The target was a glycosyl transferase family 51 domain-containing protein from Burkholderiaceae.

Target sequence: MQSRWVSYDKISNNLKRAVLVSEDDIFFQHSGVRVEDMQKAWQKNQQKTQASNKSKTALRGGSTITQQLAKNLFLSSEQNYLRKGQELIITGLLELMLSKQRLYEIYLNSVEWGEGIFGIGAASQHYYATSPAALDRNQAAALASALPAPKCFDKQQYCRRGSINYSARQEFILENMDRVALAPNPKK

Starting minibinder sequence: MSKKERVELASRVYREIAEEQGIDSKEYKKMDRRNQRYLELLGDDDDDEDIVSLIFLIEILLYVLRKR

The two are predicted to dock like this:
């Protein structure tokens, strides 16, 4: 599966920007977790603010790219409070020991894009018969739109009630791709 | 993804960490072989594998901290 690893510099910036809009728009600015996600989780527990305005960063349900890596690569699929604690600890360790660019490269090469389609190399070939370097804005936004439910994007049989409107997601991603940063804020 | 694929990706992450932190490749291979023996001894219990992964990440961090 991973024999088709694509180095970071061989992945189109269109795709890098599109995935940030879809999954973690401030990935390069945070240290693994986001204060806004903690506030939204608190508000959801209160139930009174469940329908509150979503920020531009709330495209997906609160997990950063690094948290997704920690969960998907290092933890079993069980969901409970103990696993969430382990996820956060591993997230912190990954952020301490790897650069954001390396974390993102690993993510793009490991995430699911369709049924049995892992990594951007396989995804760009599967959907568009092209390399990840050649993905244009529309293709990148379409692929990024798939990430919350990649099997449904790939095959209708995996779609459930309330399936994601991928076209609307793609439009949102296209509108916001130029607003995300691909590098940490300069410190000095 | 399958368990085999997850283990292969985790192994890559450990190597990326070793490269980023400047760990000598021979020393890293010794640490990795020890970790792999732990995984073999524990069998297929997912809870034990999760704990071993966390411990190995902590061992790598502690190694880095001792070298400075």
């Amino acid at each position: 599966m991973q024999s088709r690893w694509v180095s970071y510099d061989k992945i189109s910036n269109n795709l890098k920007r599109a995935v940030l809009v879809s999954e973690d728009d401030i990935f390069f600015q945070h240290s693994g977790v986001r204060v806004e996600d903690m506030q939204k989780a608190w508000q959801k527990n209160q139930q009174k603010t469940q329908a509150s305005n979503k920020s531009k960063t709330a495209l997906r349900g609160g997990s950063t790219i690094t948290q997704q890596l920690a969960k998907n690569l290092f933890l079993s699929s069980e969901q409970n409070y103990l696993r969430k604690g382990q996820e956060l600890i591993i997230t912190g360790l990954l952020e301490l020991m790897l650069s954001k660019q390396r974390l993102y490269e690993i993510y793009l090469n490991s995430v699911e894009w369709g049924e049995g389609i892992f990594g951007i190399g396989a995804a760009s070939q599967h959907y568009y018969a092209t390399s990840p370097a050649a993905l244009d804005r529309n293709q990148a936004a379409a692929l990024a739109s798939a990430l919350p439910a990649p099997k449904c994007f790939d095959k209708q049989q995996y779609c459930r009630r309330g399936s994601i409107n991928y076209s609307a997601r793609q439009e949102f991603i296209l509108e916001n791709m130029d607003r995300v940063a691909l590098a940490p804020n300069p410190k000095k | 993804m399958s368990k085999k694929e997850r283990v292969e990706l985790a192994s890559r992450v450990y190597r990326e960490i070793a490269e980023e932190q400047g760990i000598d490749s021979k020393e890293y291979k010794k640490m990795d072989r020890r970790n792999q023996r732990y995984l073999e001894l524990l069998g297929d219990d997912d809870d034990d594998e999760d704990i071993v992964s966390l411990i190995f990440l902590i061992e790598i961090l502690l190694y880095v901290l001792r070298k400075r």

Every structure and binding outcome here was predicted, with no experimental measurement behind it.

## Round 1: Glu5Leu

Glu5Leu yielded a binder predicted to grip the target far more firmly than the starting design. In the binder's first helix, Glu5 had rested against target Met1, whereas leucine packed on target Phe118. Covering an aromatic ring with a nonpolar side chain instead of keeping a charge nearby probably explained the gain. This design became the reference, the best so far and the base for further changes.

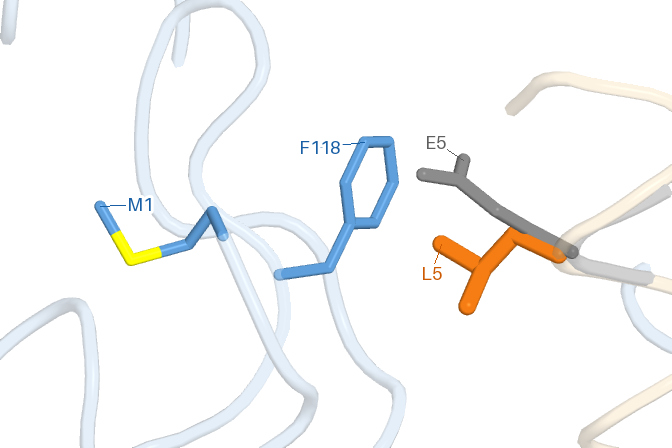
Glu5Leu beside target Met1 and Phe118, with the old side chain gray, the new one orange and target residues blue. The close-ups each come from a single predicted structure, whose polar contacts are dashed; the discussion ignores those that don't recur across predictions.

## Round 2: Asp47Ala + Asp50Ser + Leu61Tyr

The predicted binding call for Asp47Ala + Asp50Ser + Leu61Tyr was a gain. In the binder's third helix, both aspartates gave up salt bridges to target Arg83, and Ser50 hydrogen-bonded to the backbone of target Phe74. Leu61 had touched only target Met97, while the larger tyrosine also reached Leu93 and Leu96. Broader hydrophobic coverage may have helped, though no single change could be credited. All three were carried forward.

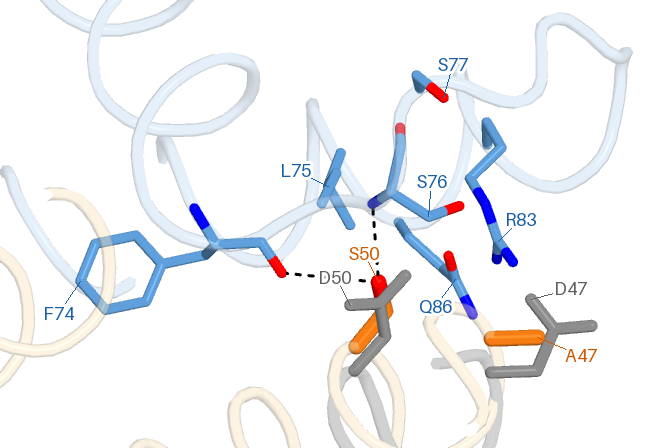
Asp50Ser and Asp47Ala near target Phe74, Ser76 and Arg83.

## Round 3: Ile17Asp

With Ile17Asp, predicted association with the target was strongly disfavored relative to the reference. Ile17, in the first helix, had packed against target Met97 and Leu98, and the variant could not be placed on the target with confidence. Burying a carboxylate among nonpolar groups is costly, which likely accounted for the loss. Isoleucine stayed.

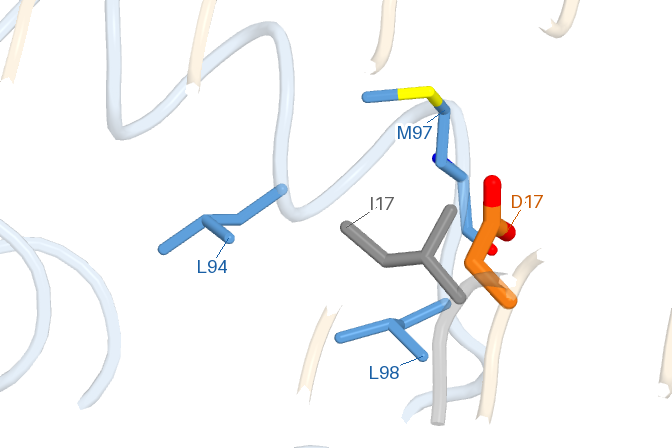
Ile17Asp, laid onto the earlier design's pose, near target Leu94, Met97 and Leu98.

## Round 4: Arg6Lys + Glu16Phe + Ser53Leu

Arg6Lys + Glu16Phe + Ser53Leu amounted to a roughly neutral change for predicted binding. Lys6 kept arginine's contact with target Leu73 and added a hydrogen bond to the target's Leu75 backbone. Phe16 surrendered a salt bridge to target Arg102 but packed on that residue, Trp5 and Ile106. Leu53, like serine, touched target Phe74. Gains and losses may have cancelled, and the reference was unchanged.

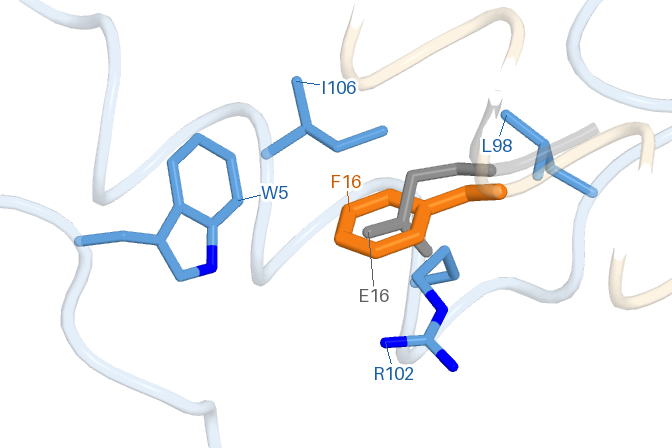
Glu16Phe among target Trp5, Leu98, Arg102 and Ile106.

## Round 5: Met1Glu

Met1Glu gave a binder expected to hold the target far less firmly than the reference. The methionine in the binder's N-terminal loop had lain against target Leu73 and Phe118, while glutamate made no lasting contact. Even this terminal residue seemed to be an anchor, on a patch poorly suited to charge. Methionine was retained.

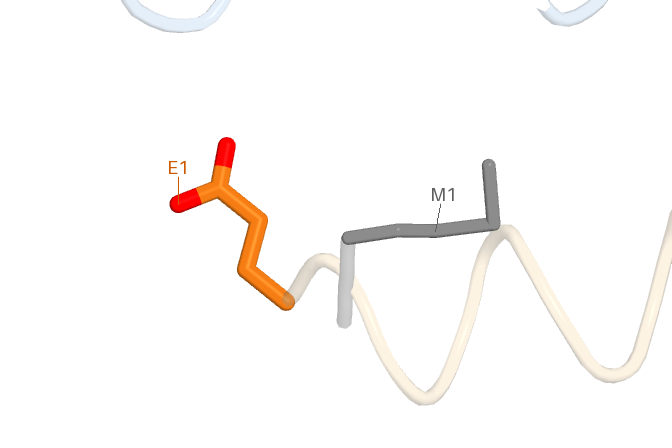
Met1Glu, with the old binder laid onto the new pose and no target residue close enough to draw.

## Round 6: Arg6Lys + Gln21Asn + Tyr38Arg

For Arg6Lys + Gln21Asn + Tyr38Arg, the computed verdict on binding was a gain. Lys6 again added its hydrogen bond to the backbone of target Leu75, and Asn21 preserved glutamine's bond to the backbone of target Met97. Position 38, in the second helix, had no stable target contact before or after. Binder Glu20 gained hydrogen bonds to target Ser99, while binder Glu19 lost its salt bridge to target Arg102. The added hydrogen bonds plausibly contributed, but the changes were not separated. All three entered the reference.

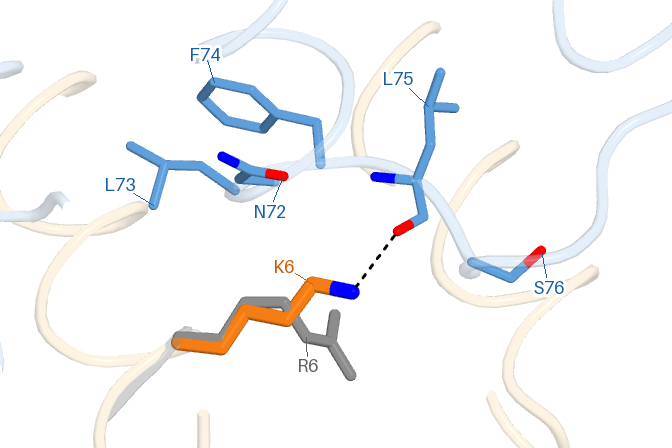
Arg6Lys beside the target stretch from Asn72 to Ser76.

## Round 7: Lys29Glu + Glu49Phe + Ser53Leu

For the binder carrying Lys29Glu + Glu49Phe + Ser53Leu, modelled association was much less favorable than for the reference. Positions 29 and 49 made no persistent target contact in either form. Ser53 had packed on target Phe74, but leucine only grazed Leu73 and Phe74. Binder Ser50 also lost its bond to the target's Phe74 backbone, and binder Leu54 left target Ile89. The third helix may have sat less well, and the changes were dropped.

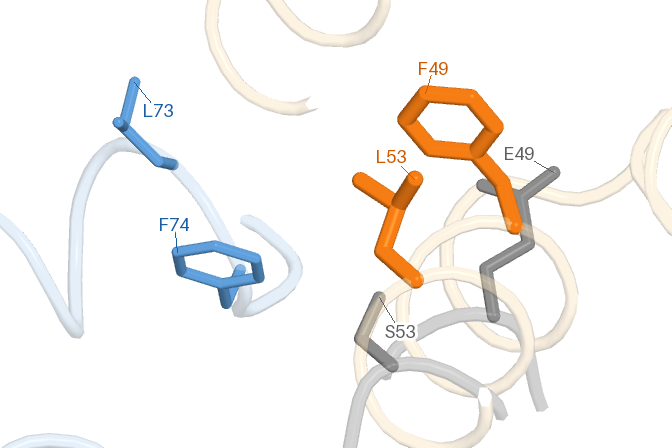
Ser53Leu and Glu49Phe, shown with target Leu73 and Phe74.

## Round 8: Tyr14Gly + Leu41Lys + Ala47Asp

Tyr14Gly + Leu41Lys + Ala47Asp was a large downgrade to predicted binding. Glycine removed the first helix's Tyr14 contact with target Phe74, and it also tends to destabilize helices. Neither residue at position 41 engaged the target steadily. Asp47 restored a salt bridge to target Arg83, which alanine had only brushed, but sat near the like charge of target Glu78. Lost aromatic packing was a plausible cause, though not an isolated one. The reference stood.

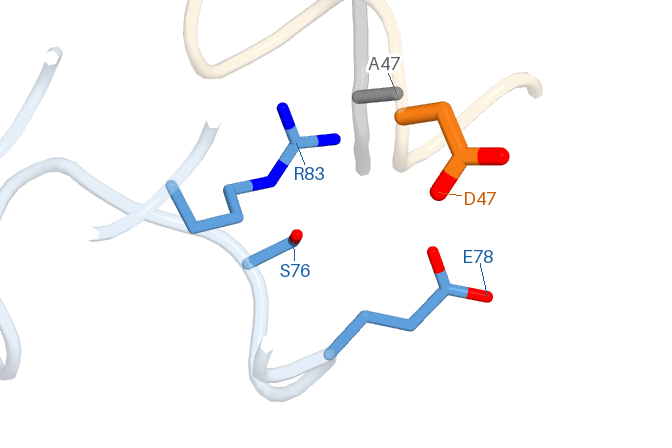
Ala47Asp near target Ser76, Glu78 and Arg83.

## Round 9: Leu5Phe + Asn21Met + Ser53Phe

Leu5Phe + Asn21Met + Ser53Phe produced a binder with a much weaker predicted grip than the reference. Phe5 kept leucine's contact with target Phe118 and added Ser110. Met21 replaced the hydrogen bond to target Met97 with packing, and Phe53 left target Phe74, scarcely reaching Leu73. Binder Ala10 and Val13 also lost target Phe74, and binder Met1 lost target Leu73, suggesting that the added bulk displaced the first helix. None of the changes was kept.

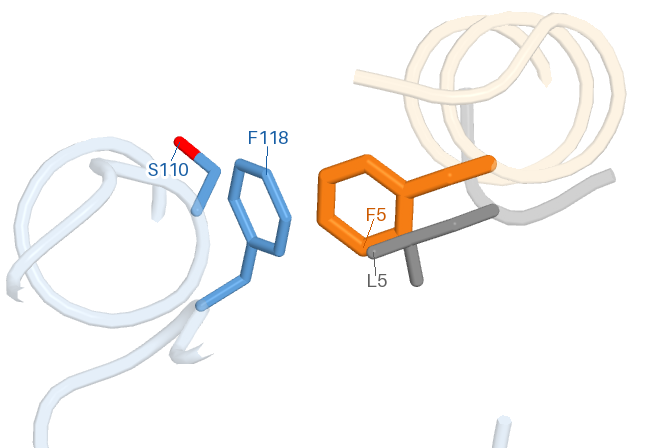
Leu5Phe beside target Ser110 and Phe118.

## Round 10: Met1Ile + Lys6Leu + Ser53Phe

The computed call for Met1Ile + Lys6Leu + Ser53Phe was a large loss of binding. Ile1 did not hold methionine's contacts with target Leu73 and Phe118. Leu6 could not make lysine's hydrogen bond to target Leu75 and only skimmed Asn72 and Leu73. Phe53 preserved packing on target Phe74, but binder Leu57 lost it. Hydrophobicity alone apparently did not replace the reach of methionine and lysine, and the reference remained.

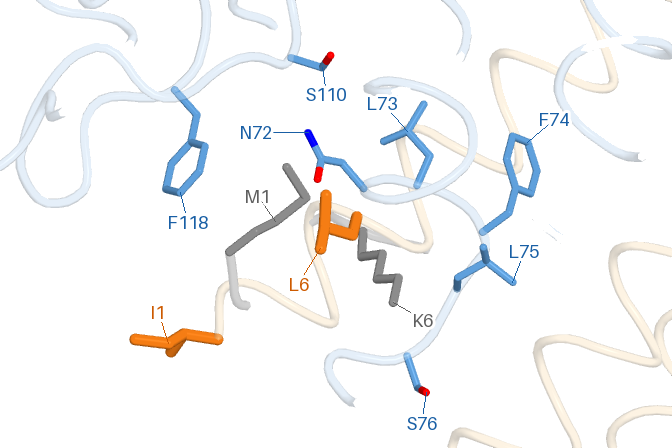
Lys6Leu and Met1Ile near target Leu73, Leu75 and Phe118.

## Round 11: Met1Trp + Ala10Phe + Arg12Ile

With Met1Trp + Ala10Phe + Arg12Ile, the reference was heavily favored over the variant in predicted association. Trp1 added target Asn72 and Ser110 to methionine's partners, Phe10 added target Leu73 to alanine's Phe74 contact, and Ile12 stayed on target Trp5. However, binder Lys6 lost target Leu73 and binder Val13 lost target Phe74. The large rings may have gained contacts at their neighbours' expense. The set was discarded.

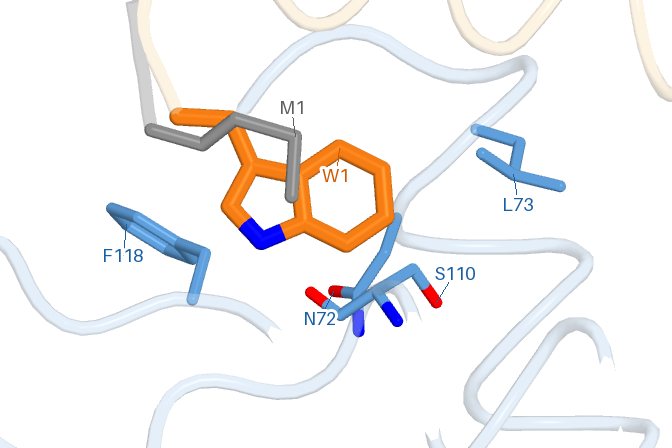
Met1Trp among target Asn72, Leu73, Ser110 and Phe118.

## Round 12: Ser50Asp

Ser50Asp counted as about neutral for modelled binding. Aspartate regained the salt bridge to target Arg83 and hydrogen-bonded to Ser76, but gave up serine's bond to the Phe74 backbone. Binder Ser53 and Leu54 lost packing on target Phe74 and Ile89, respectively. Either small polar residue seemed acceptable, hinting that the gain in round 2 came from positions 47 or 61. Serine stayed.

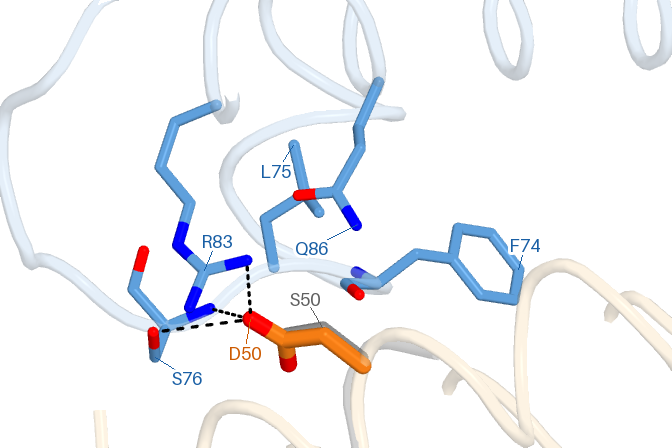
Ser50Asp near target Phe74, Ser76 and Arg83.

## Round 13: Glu20Arg + Asn21Asp + Ile58Leu

Glu20Arg + Asn21Asp + Ile58Leu yielded a binder predicted to grip far less firmly than the reference. Arg20 lost glutamate's hydrogen bonds to target Ser99, bonding instead to the Met97 backbone. Asp21 lost asparagine's bond to that backbone, consistent with a carboxylate having no hydrogen to donate. Leu58 packed more fully than isoleucine on target Leu93. The disrupted polar pairings may have outweighed that contact, and the reference was kept.

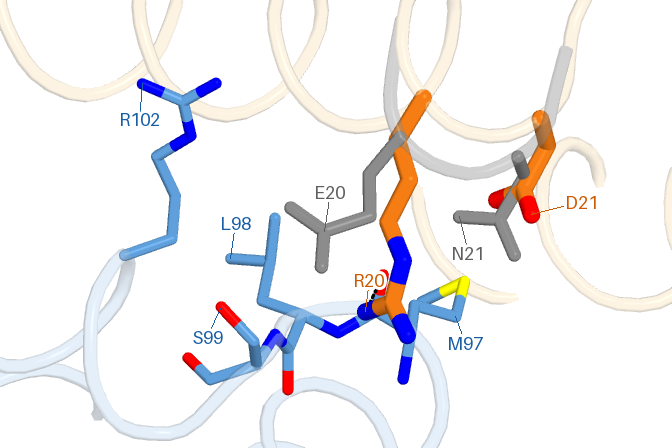
Glu20Arg and Asn21Asp near target Met97, Leu98, Ser99 and Arg102.

## Round 14: Ser53Leu

The predicted binding call for Ser53Leu alone was a loss. Leucine exchanged serine's packing on target Phe74 for glancing contact with Leu73 and Phe74, and binder Glu20 lost its bonds to target Ser99. Serine probably fitted this site more easily, so it stayed. The penalty could have been offset by other changes in round 4, and seemed too small to explain all of round 7.

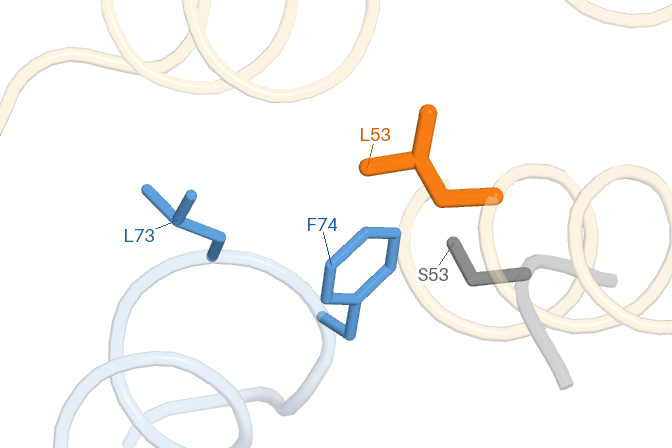
Ser53Leu beside target Leu73 and Phe74.

## Round 15: Ala10Pro

For the binder carrying Ala10Pro, computed association was strongly disfavored relative to the reference. Proline still touched target Phe74, but binder Lys6, one turn earlier, lost both its packing on target Leu73 and its bond to Leu75. Proline lacks the backbone hydrogen that a helix needs, so it probably distorted that turn. Alanine was retained.

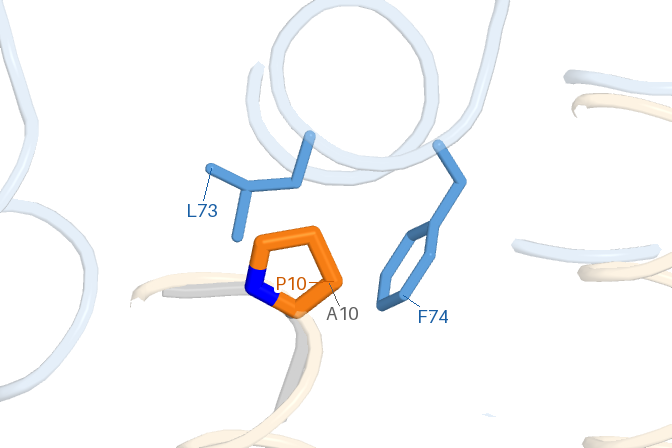
Ala10Pro beside target Leu73 and Phe74.

## What the predictions favored

The best design came from round 6 and carried Glu5Leu + Arg6Lys + Gln21Asn + Tyr38Arg + Asp47Ala + Asp50Ser + Leu61Tyr. It was predicted to bind far better than the start, with a confidently modelled interface.

Final sequence: MSKKLKVELASRVYREIAEENGIDSKEYKKMDRRNQRRLELLGDDDADESIVSLIFLIEIYLYVLRKR

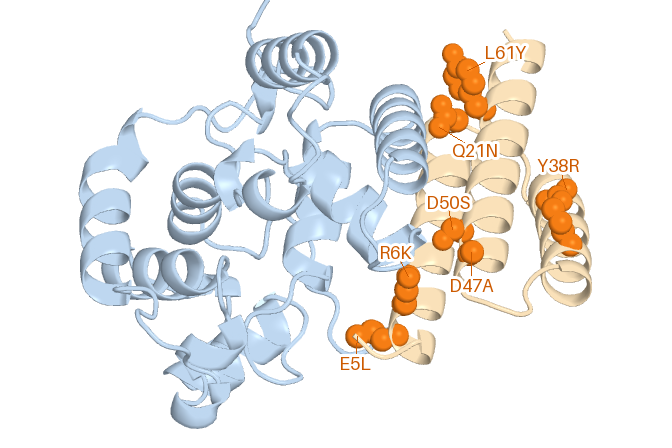
The final complex, with the target pale blue, the binder pale orange and side chains differing from the start as orange spheres.

The predictions favored well-fitted nonpolar side chains on the binder's first and third helices and its N-terminus. Met1 and Leu5 covered target Phe118, while Leu9, Ala10, Val13 and Tyr14 lay over target Leu73 and Phe74. Ile17 met target Met97 and Leu98, and Leu54, Leu57 and Tyr61 followed the target helix from Ile89 to Met97.

Around this core, the favored design placed hydrogen-bonding side chains: Lys6 at target Leu75, Glu20 at target Ser99, Asn21 at target Met97, and Ser50 at the target's Phe74 and Ser76 backbone, where aspartate did about as well. Salt bridges to target Arg83 appeared dispensable.

The predictions argued against acidic residues at binder positions 1, 5 and 17, proline at 10, and leucine in place of the small Ser53. Less certainly, because they appeared only in combinations, glycine at 14 and bulky rings at 1, 5, 10 and 53 were also best avoided.